A nanobody against glutamate racemase

The binder covered a patch of two helices and their adjoining loops, where aliphatic side chains lay among lysines and acidic residues. This surface belonged to glutamate racemase from an Oscillospiraceae bacterium, and the binder was a 112-residue nanobody.

Target sequence: MADSRAIGVFDSGLGGLTVAREIIKRLPNENIVYFGDTGRVPYGSRSRDTIKKYAAEDERFLLKHNVKLIVAACGTVSSVAGDAAKDLPVPYFEMVTHAAAAAVKATKNGRIGVIGTAATVESGSHKREILRLKPDAEVTACSCSLFVPLVEVGWYAADDIVVKETVKRYLKPIIEADCDTLILGCTHYPVLTGAVSSVLGNGVTLINPGVAVAGAVSDFLALNALNTENGAAGNHEFYVTDKPYKFKSLAAVLLGEDINEDKVKQVELDSL

Starting binder: EVQLVESGGGLVQAGGSLRLSCVASGITISGNSLAWYRQPPGNERDWVATIRNEFTFEADSVKGRFTVSRDNAKNTLYLQMNSLEPEDTATYYCWDRNQRIWGQGTLVTVSS

All structures were predicted, and each effect came from comparing modelled interfaces, not from measurement. Numbering runs sequentially along each chain, without an antibody scheme. Residues cited up to 100 are the binder's, and higher ones are the target's.

At the outset, CDR2 lay against the target's Lys168, Lys172, Ile175 and Val199, flanked by framework Trp47, while CDR3 reached the loop around Asp178. Each candidate was made from the working design, the best so far, and compared with it.

1. The E58D+R100Y variant was predicted to lose affinity. In CDR2, Asp58 kept the backbone hydrogen bond that Glu58 made to target Lys172. In CDR3, Arg100 had only grazed Lys108 and Asn109, and tyrosine found no steady partner, although binder Trp95 gained contact with Asp178. These small changes did not explain the loss, and the candidate was dropped.

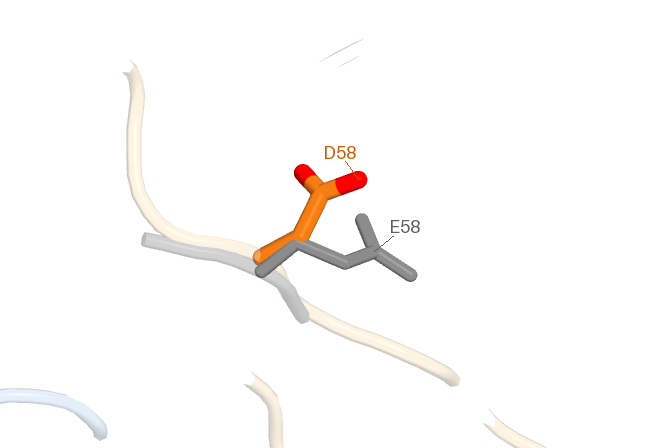
E58D, with no target residue near enough to draw; close-ups show old side chains in gray, new ones in orange and target residues in blue. Here and below, any dashes link polar atoms that lie close in one sampled model; a bond that most other predictions lack is treated as absent in the text.

2. In the computational screen, F57L+R97K was predicted to weaken binding greatly. No reliable complex emerged. Phe57 in CDR2 had lain against Lys168, Lys172, Ile175 and Val199, while Arg97 in CDR3 had paired with Asp178 and hydrogen-bonded to the backbone of Cys179 and Gly203. Leucine covers less surface and lysine offers fewer hydrogen bonds, so either might have been responsible. Neither was kept.

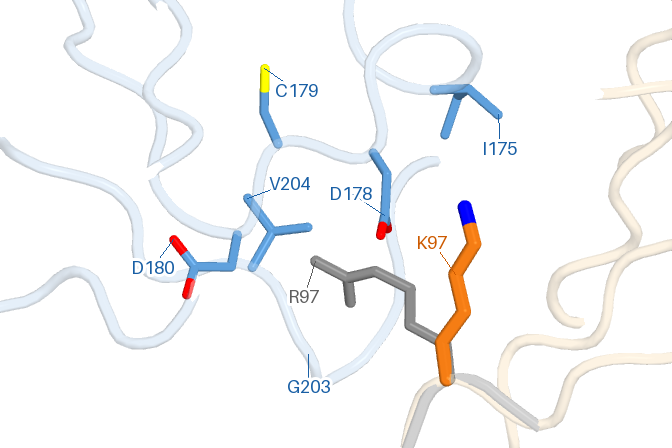
R97K, overlaid on the earlier pose, near target Asp178, Cys179, Asp180 and Gly203.

3. When T50A+R52A was put into CDR2, predicted affinity fell sharply. Both original side chains had rested on Ile175, and Arg52 had also hydrogen-bonded to the Leu200 backbone. Ala50 scarcely reached Ile175, and Ala52 kept only nonpolar contact with Leu200. New contacts from binder Ser33 and Trp47 apparently could not replace the lost coverage, and the pair was discarded.

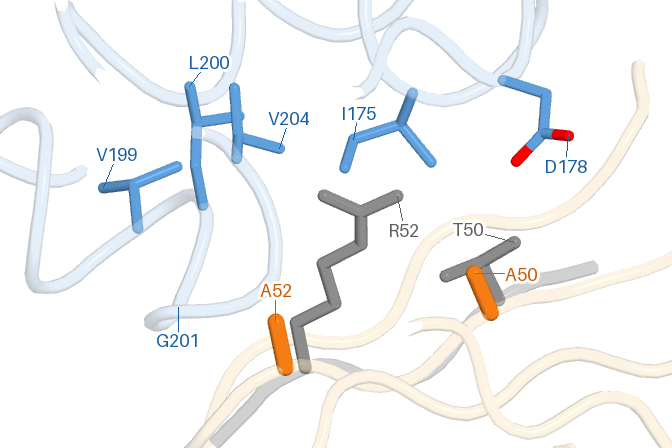
T50A and R52A beside target Ile175, Val199 and Leu200.

4. With R52D+A59F in CDR2, the binder was expected to grip far more loosely than the working design. Its position could not be modelled with confidence. Aspartate put a short acid where arginine had reached Ile175 and the Leu200 backbone, whose carbonyl would favor a hydrogen-bond donor. Phenylalanine also added bulk where Ala59 had just brushed Lys172. The candidate was rejected, with the cause unresolved.

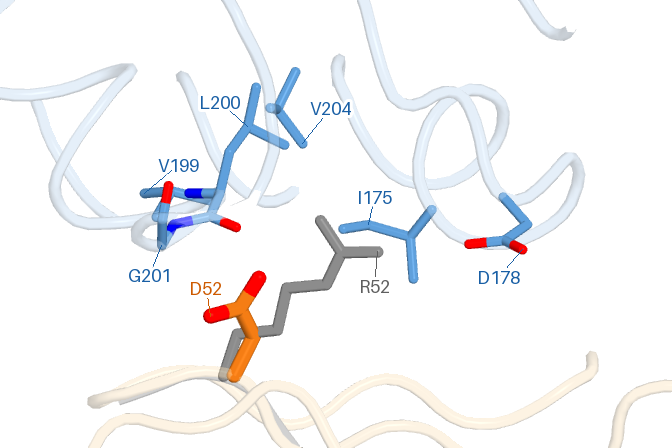
R52D, overlaid on the earlier pose, near target Ile175, Asp178 and Leu200.

5. For E54D+F55N in CDR2, the predicted consequence was little difference in binding. The shorter Asp54 lost the salt bridge to Lys164. Where Phe55 had covered Lys164, Lys168, Ser198 and Val199, asparagine touched Lys168 and hydrogen-bonded to the Ser198 backbone. Neither the bridge nor the ring seemed essential, but the working design stayed unchanged.

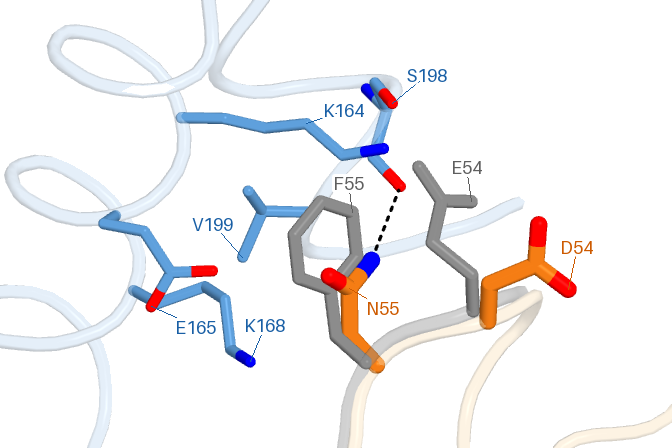
E54D and F55N near target Lys164, Lys168 and Ser198.

6. With F55L+T56S in CDR2, modelled binding went down steeply. Leu55 retained only Lys164 and Val199, while Ser56 preserved threonine's backbone hydrogen bond to Lys168. The binder shifted, losing the Glu54 bridge to Lys164 and the contact of Arg97 with Asp180. The displacement may have mattered more than either side chain's own contacts. The pair was set aside.

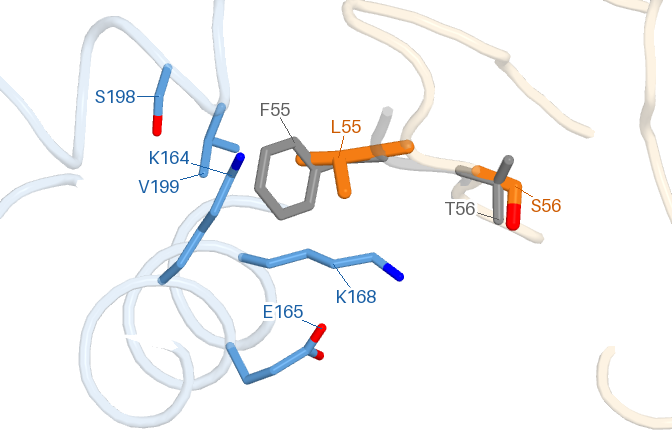
F55L and T56S beside target Lys164, Lys168 and Val199.

7. The F57W+R97Y variant was predicted to gain affinity. Trp57 kept all of phenylalanine's partners and added a hydrogen bond to the Lys168 backbone, as an indole NH can and a phenyl ring cannot. Tyr97 gave up arginine's salt bridge and hydrogen bonds to lie against Asp178, and binder Trp47 gained Ile175. Tryptophan offered a plausible explanation, though its effect was not isolated. Both mutations entered the working design.

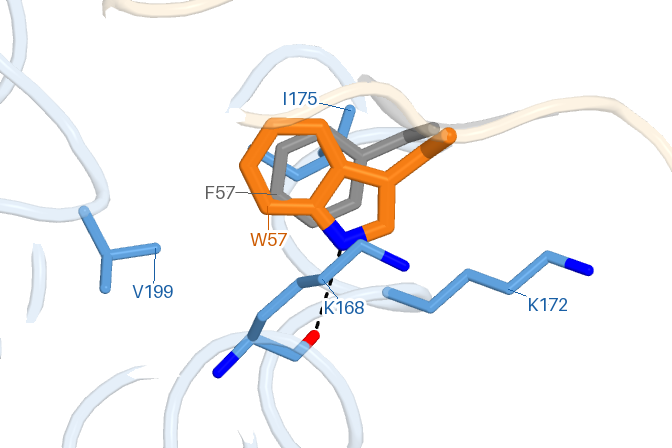
F57W among target Lys168, Lys172, Ile175 and Val199.

8. In the screen, E54Y+E58Y was predicted to weaken binding severely. These CDR2 glutamates had supplied a salt bridge to Lys164 and a backbone hydrogen bond to Lys172, whereas neither tyrosine made a lasting contact. The binder moved, taking Trp47 and Thr50 off Ile175. Removing two negative charges near the target's lysines may have contributed. The candidate was dropped.

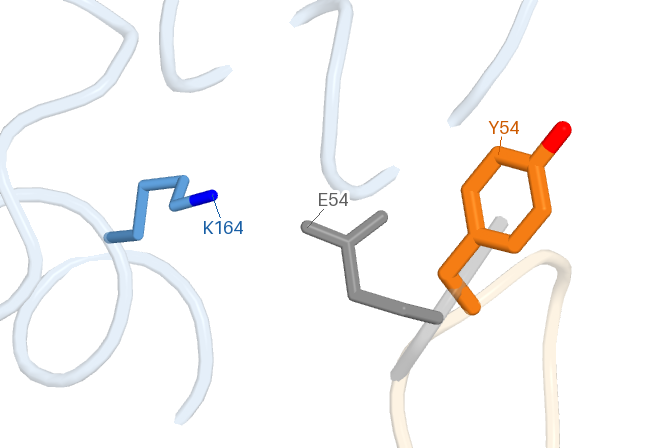
E54Y near target Lys164.

9. When F55L+N98S was introduced, predicted affinity rose. Leu55 kept Lys164 and Val199 but released Lys168. In CDR3, position 98 exchanged a hydrogen bond to Asn202 for one from its backbone to Arg111. The binder settled differently: Tyr97 met Glu176 and Arg100 met Arg111, while Trp47 and Thr50 left Ile175. F55L had also appeared in the much poorer candidate 6, so its value evidently depended on context, or the gain came from Ser98. Both were carried forward.

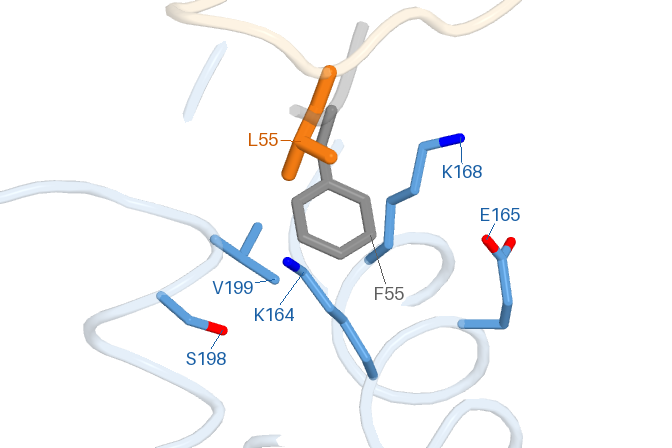
F55L beside target Lys164, Lys168 and Val199.

10. Once T50D+L55V was made in CDR2, the binder was expected to grip more tightly than the working design. Thr50 had by then only skimmed Glu176. Aspartate formed a salt bridge with Lys172 and touched Ile175 and Glu176, the new pairing perhaps outweighing repulsion from that glutamate. Val55 traded Lys164 for Lys168 while keeping Val199, and binder Ser33 reached Ile175. This became the working design.

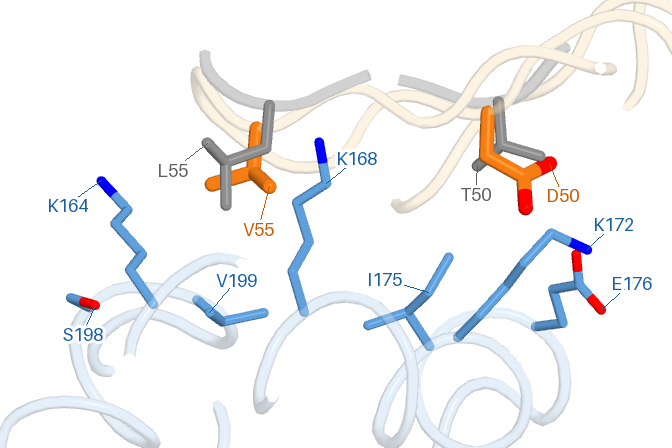
T50D and L55V near target Lys168, Lys172, Ile175, Glu176 and Val199.

11. For W57F+S98N, the predicted consequence was a large loss of binding. No dependable arrangement was found. The mutations removed the indole that bonded to Lys168 and replaced Ser98, which now hydrogen-bonded to both Arg111 and Asp178. Phe57 and Asn98 had served in the starting binder, so the altered interface had probably come to rely on one or both successors. The working design retained them.

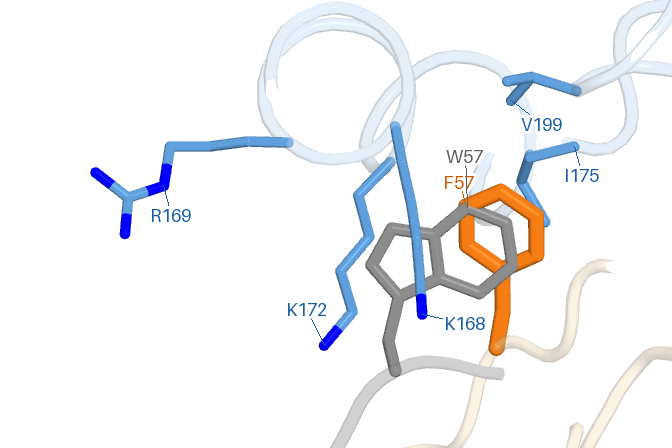
W57F among target Lys168, Lys172, Ile175 and Val199.

12. With D50E+R100L, modelled binding dropped heavily. The binder could not be placed reliably. Glutamate kept the charge of Asp50, but its extra length may have fitted poorly between Lys172 and Glu176. Leucine could not maintain the salt bridge that Arg100 now made with Glu138. The two effects were inseparable, and neither mutation was adopted.

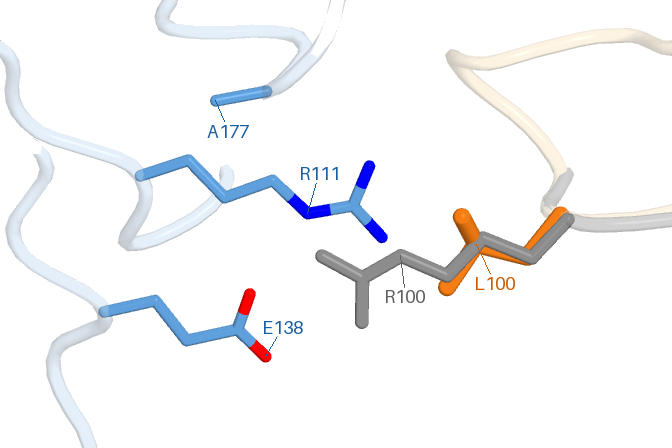
R100L, overlaid on the earlier pose, near target Arg111, Glu138 and Ala177.

13. The W57A+Y97H variant was predicted to lose much of its affinity. Its bound position remained uncertain. Alanine removed the ring spanning Lys168, Lys172, Ile175 and Val199, probably leaving that patch uncovered. Histidine also shrank Tyr97, which had rested on Glu176 and bonded through its backbone to Arg111. The pair was discarded.

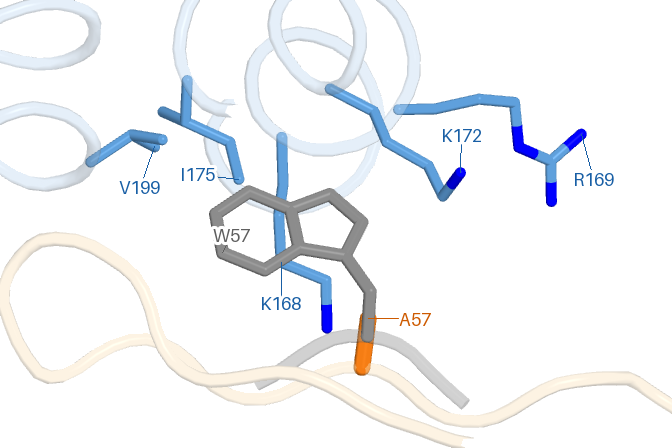
W57A, overlaid on the earlier pose, near target Lys168, Lys172, Ile175 and Val199.

14. In the screen, S33M+V55D was predicted to weaken binding drastically. It yielded no trustworthy complex. In CDR1, methionine may have crowded the spot where Ser33 touched Ile175. Val55 had lain against Lys168 and Val199, and since neutral asparagine was tolerated there earlier, burying a charge was a likelier problem than polarity alone. Neither mutation was kept.

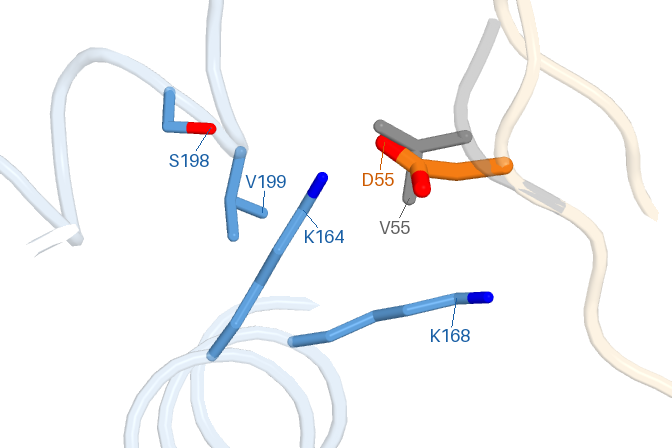
V55D near target Lys164, Lys168 and Val199.

Candidate 10 was the best overall, with a confidently modelled interface and far stronger predicted binding than the start. It carried T50D+F55V+F57W+R97Y+N98S.

Final binder: EVQLVESGGGLVQAGGSLRLSCVASGITISGNSLAWYRQPPGNERDWVADIRNEVTWEADSVKGRFTVSRDNAKNTLYLQMNSLEPEDTATYYCWDYSQRIWGQGTLVTVSS

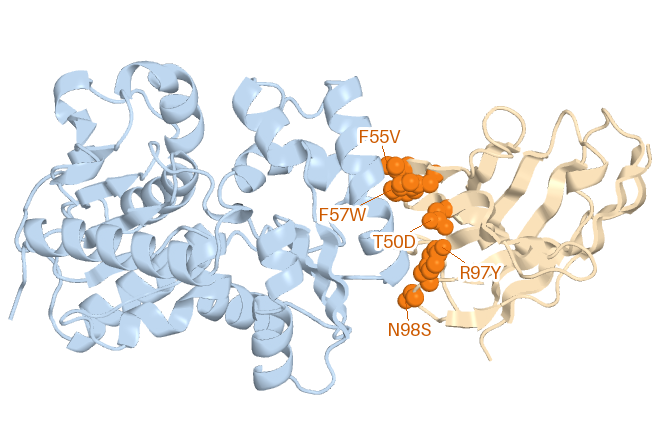
The final complex, with the target in pale blue, the binder in pale orange and side chains that differ from the start as orange spheres.

The predictions favored a binder that covered the target's Ile175, Val199 and the aliphatic stems of Lys168 and Lys172, with polar contacts around them. In CDR2, this meant tryptophan at 57, a short acid at 50 facing Lys172, arginine at 52 reaching Leu200, and an uncharged residue such as valine at 55. In CDR3, they favored Tyr97 against Glu176, Ser98 bonding to Arg111 and Asp178, and Arg100 paired with Glu138. They disfavored candidates that shrank 52 or 57, placed aspartate at 52 or 55, enlarged 33, lengthened the acid at 50, or put tyrosines at 54 and 58. Because all mutations came in pairs, these preferences were inferences about combinations.